# Editing a minibinder against a DUF2442 domain-containing protein

The target is a DUF2442 domain-containing protein from Campylobacterales.

Target sequence: MNTLKSRELIQSVGFGNDKMYIEFNNNRVLTVPYSYTKKLANASLNDLKDYRLIANGMGIHFEKIDEDISIDGIIRDFGNETKRINISVSTSFLDLADQYAKEHNMSHSALLQKATMEYINLGRAKALK

Starting binder sequence: MTLEERFAQFLKENDIYWSKPGGPMPAAELFERAKFFAEAGQESPILAEAWRRFLKAEREAAQ

The two are predicted to dock like this:
């Protein structure tokens, strides 16, 4: 029996401040901004209150906006925990990164992730040719 | 109104809606959920913040 021993099941759902909050049975709460989908972004609170679970808890259906949202998708997109990695960098690189991060009120992790994503996006744009 | 019912009204006044998938959450359960999140320091800041603001308002009204 090597399947998942426990599965995160939705225990409650909250709405406020343009965000949806999904609490699982282990008390983990994921925050999903309404910008996650176009229909969600254009919904009012009254539109969202009338939700129901579908597919044995694998999805949320919003009747008034005719939207289905995958629970596995929400977990994938908002439930990833950070992973600690070890990298080696030159001291001069670290000094520059540290100085820049301090000047902009960001952590080294935030700086690295932002810069890396910008670089990847540039590469993807070039590959479209 | 009970304390729990006043908290539920406070959430409504602040445009916060929280329920179980099977139906609306009783006021007592909603109160205990908010207390749990506030005391545990969980990532549900809207409900935890509402709890802290509510208790502050209740203390000030009791003066």
């Amino acid at each position: 029996m090597n399947t998942l021993k426990s599965r995160e099941l939705i225990q409650s759902v909250g709405f406020g401040n343009d965000k949806m909050y999904i609490e699982f049975n282990n008390n983990r709460v994921l925050t999903v901004p309404y910008s996650y989908t176009k229909k969600l972004a254009n919904a009012s609170l009254n539109d969202l209150k009338d939700y129901r679970l579908i597919a044995n808890g694998m999805g949320i259906h919003f009747e008034k906006i005719d939207e289905d949202i995958s629970i596995d998708g929400i977990i994938r997109d908002f439930g990833n925990e950070t992973k600690r990695i070890n990298i080696s960098v030159s001291t001069s690189f670290l000094d520059l990164a540290d100085q820049y991060a301090k000047e902009h009120n960001m952590s080294h992790s935030a700086l690295l992730q932002k810069a890396t994503m910008e670089y990847i996006n540039l590469g993807r744009a070039k590959a479209l040719k | 109104m009970t304390l729990e019912e006043r908290f539920a009204q406070f959430l409504k006044e602040n445009d916060i809606y929280w329920s179980k998938p099977g139906g609306p959450m009783p006021a007592a359960e909603l109160f205990e959920r908010a207390k749990f999140f506030a005391e545990a320091g969980q990532e549900s800041p809207i409900l935890a913040e509402a709890w802290r603001r509510f208790l502050k308002a209740e203390r000030e009204a009791a003066q």

All structures and binding outcomes described here are computed, not measured.

## The binder's strand and its neighboring loops and helices

Trial 1 applies p.Asp15Gly + p.Gln42Glu + p.Glu43Asp to the binder, and predicted affinity is neither gained nor lost. All three are loop positions at the edge of the interface. Gly15 gives up a faint contact with target Leu45, Glu42 gives up one with target Asn27, and Asp43 still grazes target Val29. The starting design remains the running best.

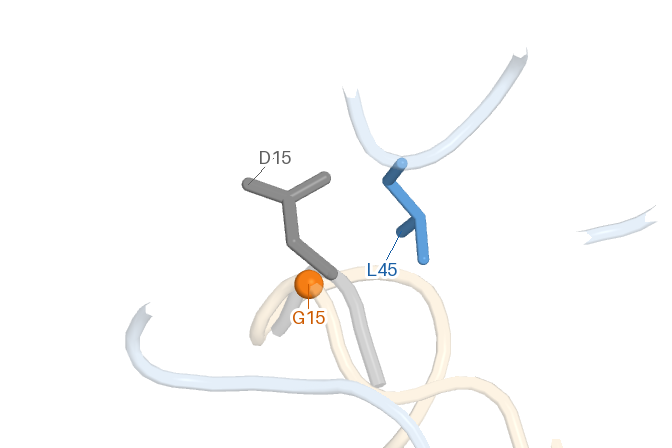
The p.Asp15Gly edit beside target Leu45, with the old side chain gray, the new residue orange and the target blue. These views use one predicted model apiece and draw its polar contacts as dashes; the text goes by what most predictions agree on, which may be fewer bonds.

In trial 2, predicted binding after p.Ser19Gly + p.Phe37Tyr + p.Glu43Met is far worse than that of the running best. In the binder's strand, Gly19 keeps its backbone bonds but has no hydroxyl for target Tyr51, and binder Lys20 also loses its backbone bond to that tyrosine. Binder Tyr37 adds a hydrogen bond to target Glu23, so the lost serine is the likelier cause.

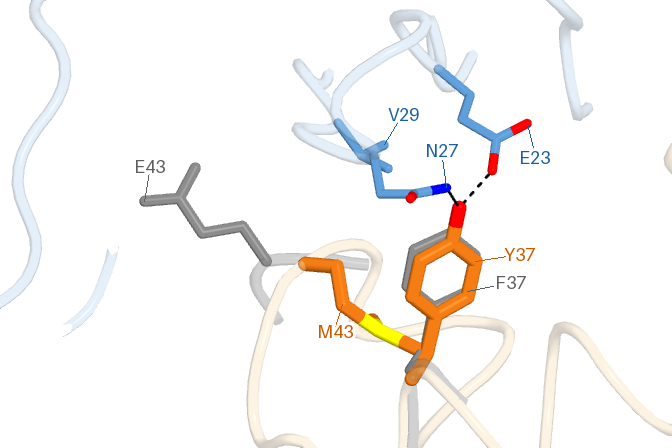
The p.Phe37Tyr + p.Glu43Met edits with target Glu23, Asn27 and Val29, the old binder laid onto the new pose.

With p.Ile46Val + p.Leu55Glu in trial 3, the binder's modelled hold loosens. In the third helix, Ile46 rests against target Gly16, Asn17 and Tyr21, whereas the shorter valine reaches only Tyr21. Binder position 55 has no lasting contact either way, though a charge there might disturb the fold. Either edit could be responsible.

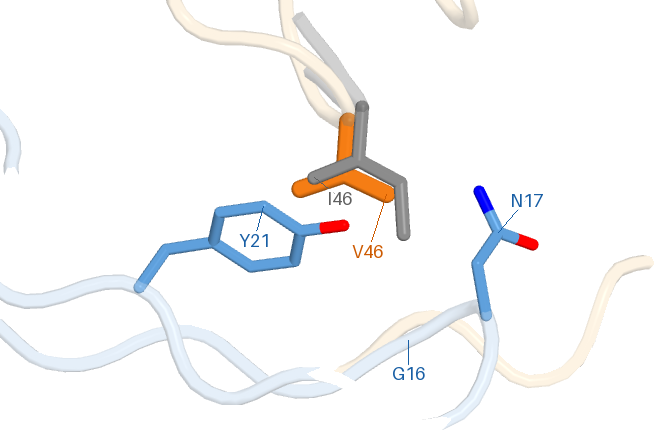
The p.Ile46Val edit with target Gly16, Asn17 and Tyr21, the old binder superposed on the new pose.

With p.Arg33Gln + p.Ile46Met in place in trial 4, the target is predicted to be engaged far worse than by the running best. The variant cannot be placed reliably, so only the old contacts offer clues. Glutamine cannot reproduce the salt bridge from Arg33, in the binder's second helix, to target Glu23, and methionine may fit poorly where isoleucine sat.

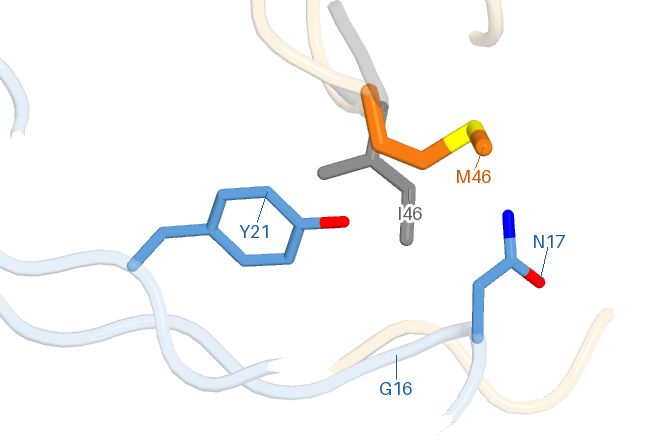
The p.Ile46Met edit with target Gly16, Asn17 and Tyr21, the variant laid onto the earlier pose.

In trial 5, p.Asp15Gly + p.Tyr17Phe + p.Glu29Lys greatly hinders predicted binding, again leaving no trustworthy complex. In the running best, Tyr17 pairs its backbone with target Phe15 and lies against target Phe15, Leu45 and Lys49, while binder Glu29 has no stable partner on the target. Phenylalanine should preserve much of that packing, so the contacts do not explain the loss.

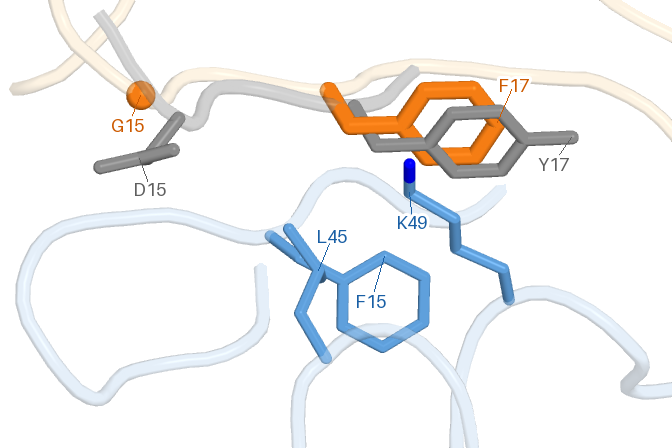
The p.Tyr17Phe + p.Asp15Gly edits with target Phe15, Leu45 and Lys49.

## The loops before the strand and after the second helix

As a result of p.Ser44Glu + p.Ile46Val in trial 6, predicted affinity is gained, and this becomes the running best. Binder Ser44 sat against target Val29; now binder Pro45 packs there, while Glu44 brushes target Tyr21, Thr31 and Lys83. Val46 meets target Asn17 and Tyr21. Since the valine also appeared in a weaker variant, the glutamate is the likelier contributor, perhaps because a long acidic side chain suits a surface bearing lysine.

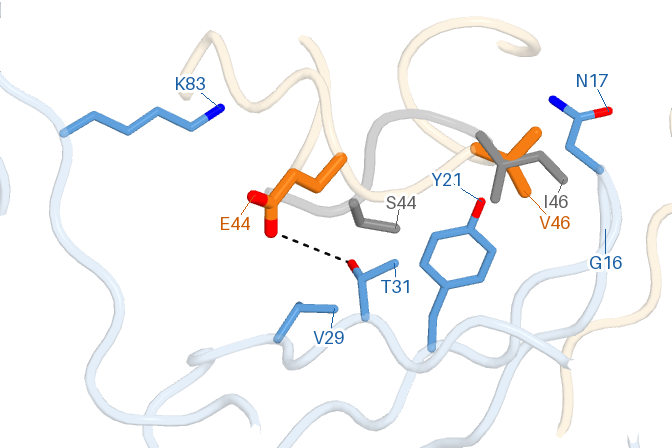
The p.Ile46Val + p.Ser44Glu edits with target Gly16, Asn17, Tyr21, Val29, Thr31 and Lys83, the old binder laid onto the new pose.

In trial 7, computed binding after p.Asp15Gly + p.Gly41Tyr + p.Gln42Glu is far worse than that of the running best. The binder shifts: Gly15 leaves target Leu45, Tyr41 only skims target Asn27, and Glu42 finds no partner. Binder Lys20, Pro45 and Val46 lose their respective contacts with target Tyr51, Val29 and Asn17. New packing by binder Phe37 and Glu44 apparently does not compensate.

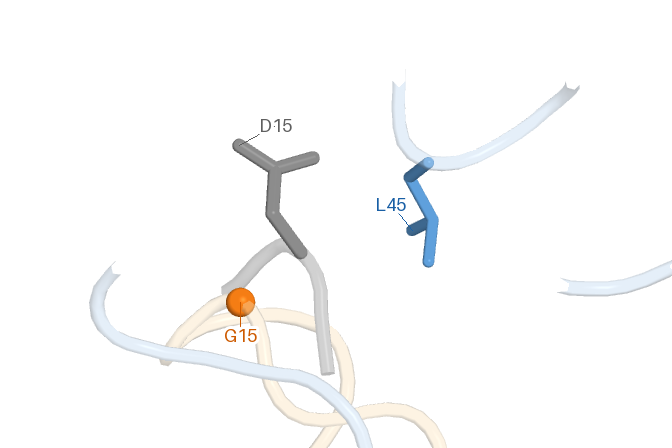
The p.Asp15Gly edit, shown with target Leu45.

With p.Asp15Gly + p.Glu43Asp in trial 8, the predicted hold loosens sharply. Binder position 43 has no lasting target contact before or after, and Gly15 merely drops the light touch on target Leu45. Yet binder Lys20, Pro45 and Val46 lose the same contacts again, which suggests an indirect effect of the shared glycine.

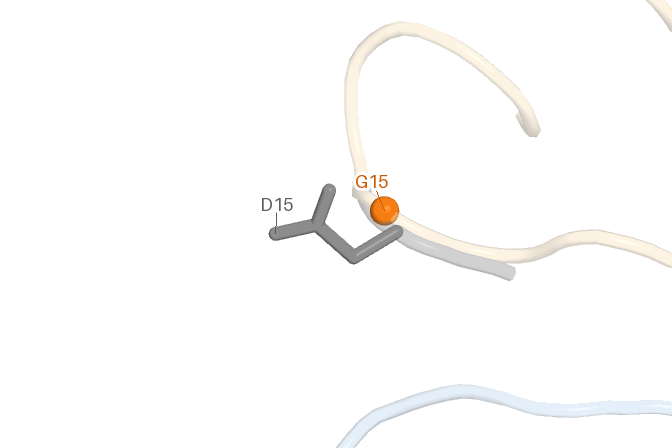
The p.Asp15Gly edit, with the old binder laid onto the new pose and no target residue near enough to draw.

With p.Asp15Glu + p.Ile16Phe + p.Glu44Asp in trial 9, modelled engagement is worse than for the running best. Glu15 packs against target Leu45 and Phe16 against target Gly16 and Asn17, but the shorter Asp44 falls out of contact. The pose moves, bringing binder Glu49 to target Asn17 and Lys19, while binder Trp18, Lys20 and Pro21 lose their respective links to target Ser12, Tyr51 and Leu53. Gains at one end of the strand seem to cost its seating at the other.

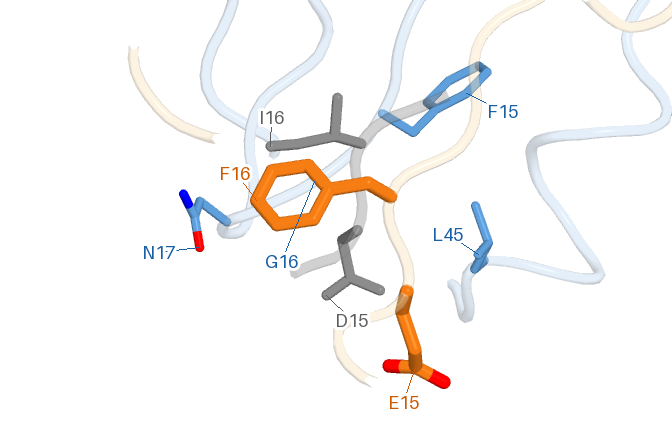
The p.Ile16Phe + p.Asp15Glu edits with target Phe15, Gly16, Asn17 and Leu45, the old binder superposed on the new pose.

In trial 10, p.Asp15Gly + p.Gln42Glu strongly hinders computed binding. Gly15 no longer reaches target Leu45, and Glu42 loses the glutamine's faint contacts with target Asn27 and Val29. The binder shifts, and its Lys20, Pro45 and Val46 suffer the same losses as in trials 7 and 8.

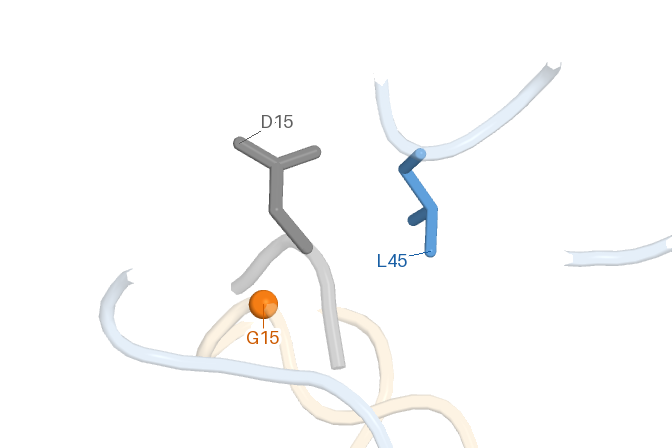
Target Leu45 and the binder's p.Asp15Gly edit.

As a result of p.Gly41Tyr + p.Gln42Glu in trial 11, predicted affinity rises, giving a new running best. Tyr41 lies against target Lys83 and Ile85. Glu42 pairs its backbone with target Arg84, packs against it and forms a salt bridge, while binder Ala40 pairs with the backbone of target Asn86. The loop thus runs along the target like a short second strand.

This design differs from that of trial 7 only in keeping Asp15, which isolates the glycine as harmful here. Extra flexibility just before the binder's strand may be the reason, but the effect must depend on context, since trial 1 tolerated it.

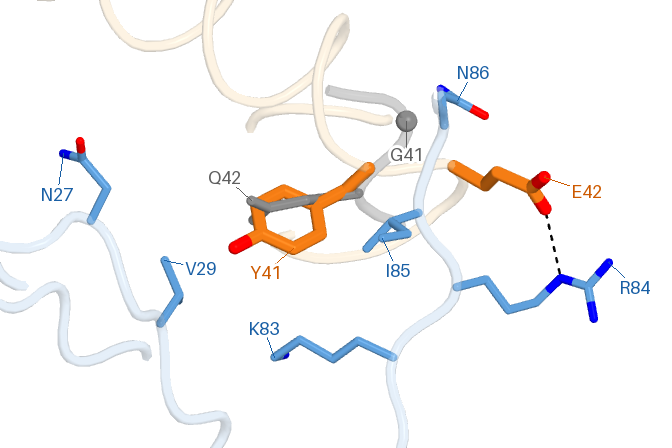
The p.Gly41Tyr + p.Gln42Glu edits with target Asn27, Val29, Lys83, Arg84, Ile85 and Asn86.

In trial 12, expected binding after p.Ile16Ala + p.Glu44Lys + p.Arg52Gln is far worse than that of the running best, and no dependable pose emerges. In the running best, Glu44 now forms a salt bridge with target Lys19 and a hydrogen bond with target Tyr21, whereas binder Ile16 and Arg52 make only glancing contacts. Repulsion between two lysines is a plausible cause, although the charge reversal is not tested alone.

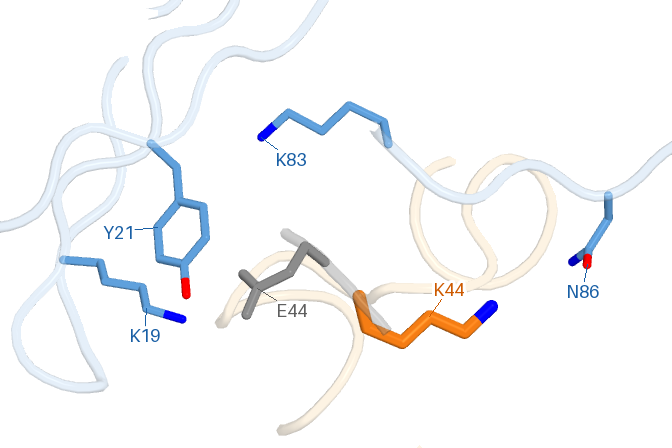
The p.Glu44Lys edit with target Lys19, Tyr21, Lys83 and Asn86.

## The strand and the end of the second helix

With p.Ser19Thr + p.Ala38Glu in trial 13, the modelled hold loosens greatly. Thr19 still bonds to target Val13 and Tyr51, but the backbone bonds from binder positions 19 and 20 to Tyr51 disappear. Glu38 loses alanine's light contact with target Asn86, binder Ala40 unpairs from that residue, and binder Tyr41 leaves target Lys83. Both larger side chains may crowd closely fitted sites.

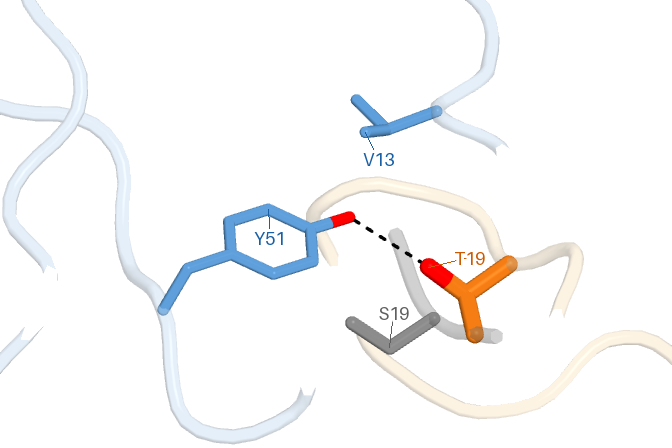
The p.Ser19Thr edit with target Val13 and Tyr51.

With p.Ala40Asn + p.Glu49Val + p.Trp51Tyr in place in trial 14, the target is predicted to be engaged better than by the running best, and all three edits carry forward. Asn40 keeps the backbone bond to target Asn86, and binder positions 49 and 51 have no lasting target contact before or after. Binder Glu44 gains packing against target Lys19, while binder Tyr41 loses it against target Lys83. These small changes do not clearly explain the gain.

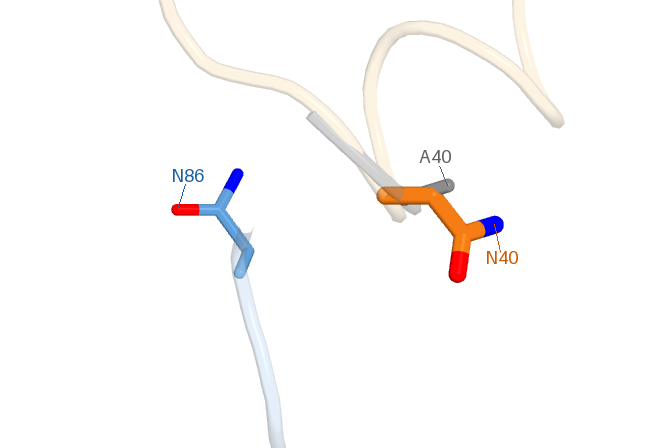
The p.Ala40Asn edit with target Asn86.

In trial 15, p.Ile16Gln + p.Ser19Thr severely hinders predicted binding, leaving the binder's placement uncertain. Ile16 had lightly touched target Phe15, Gly16 and Leu45, and Ser19 had bonded to target Val13 and Tyr51. A second loss involving threonine suggests that its extra methyl group is unwelcome, though the polar glutamine could also contribute.

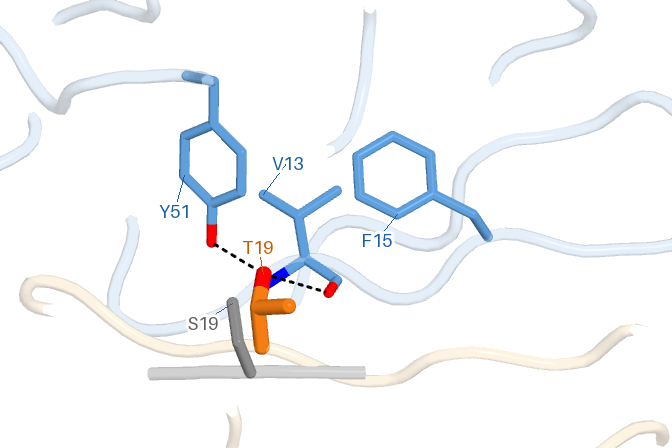
The p.Ser19Thr edit with target Val13, Phe15 and Tyr51.

As a result of p.Tyr17Phe + p.Asn40Met in trial 16, computed affinity is essentially unchanged, and the running best stays. Phe17 retains the backbone bond to target Phe15 and the packing against target Phe15, Leu45 and Lys49, so the hydroxyl appears dispensable here. Met40 still pairs with target Asn86, as one would expect of a main-chain contact.

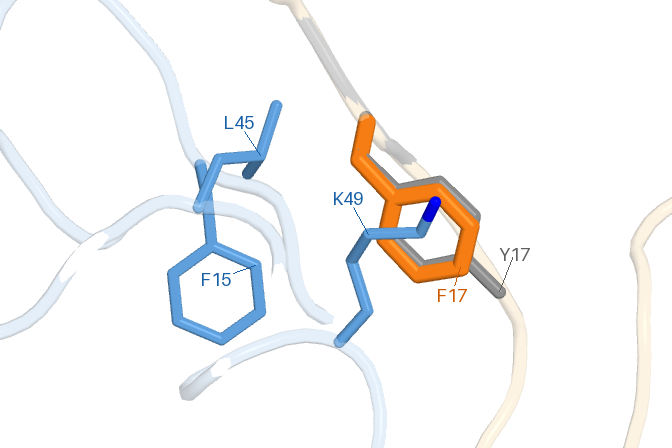
The p.Tyr17Phe edit with target Phe15, Leu45 and Lys49.

## The whole interface

The overall best design comes from trial 14 and carries p.Ala40Asn + p.Gly41Tyr + p.Gln42Glu + p.Ser44Glu + p.Ile46Val + p.Glu49Val + p.Trp51Tyr. Its interface is confidently modelled, and its predicted binding is far better than that of the start.

Best binder sequence: MTLEERFAQFLKENDIYWSKPGGPMPAAELFERAKFFAENYEEEPVLAVAYRRFLKAEREAAQ

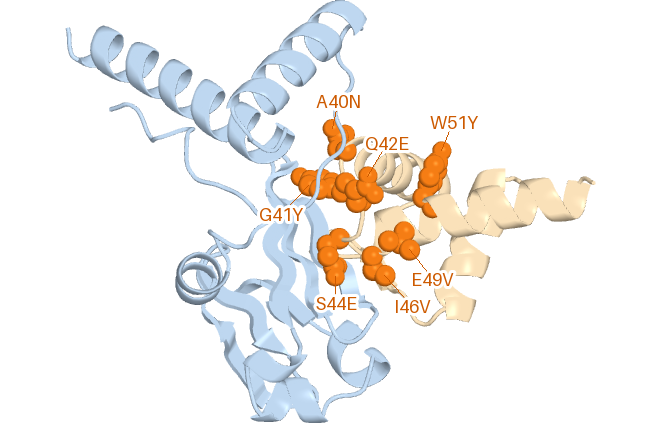
The whole final complex, with the target pale blue, the binder pale orange and side chains that differ from the start as orange spheres.

The predictions favor a binder strand paired with target Val13 and Phe15. It carries an aromatic ring at position 17, tryptophan at 18 against target Val13, Gly14 and Tyr21, and a small serine at 19 bonded to target Tyr51. The binder's second helix supplies Arg33 for target Glu23, with Phe36 and Phe37 covering target Asn27 and Val29.

They also favor a second backbone pairing, from binder positions 40 and 42 to target Asn86 and Arg84, with binder Tyr41 against target Ile85 and binder Glu42 alongside the arginine. A long acidic side chain at binder position 44 suits target Lys19 and Tyr21, and the compact, nonpolar Pro45 and Val46 of the binder pack around that same tyrosine.

The clearest thing to avoid is glycine at binder position 15 once the loop after the second helix is remodelled. The predictions also lean against replacing the binder's Ile16, Ser19 or Arg33, and against shortening Glu44 or reversing its charge, although each of those changes comes only with other edits.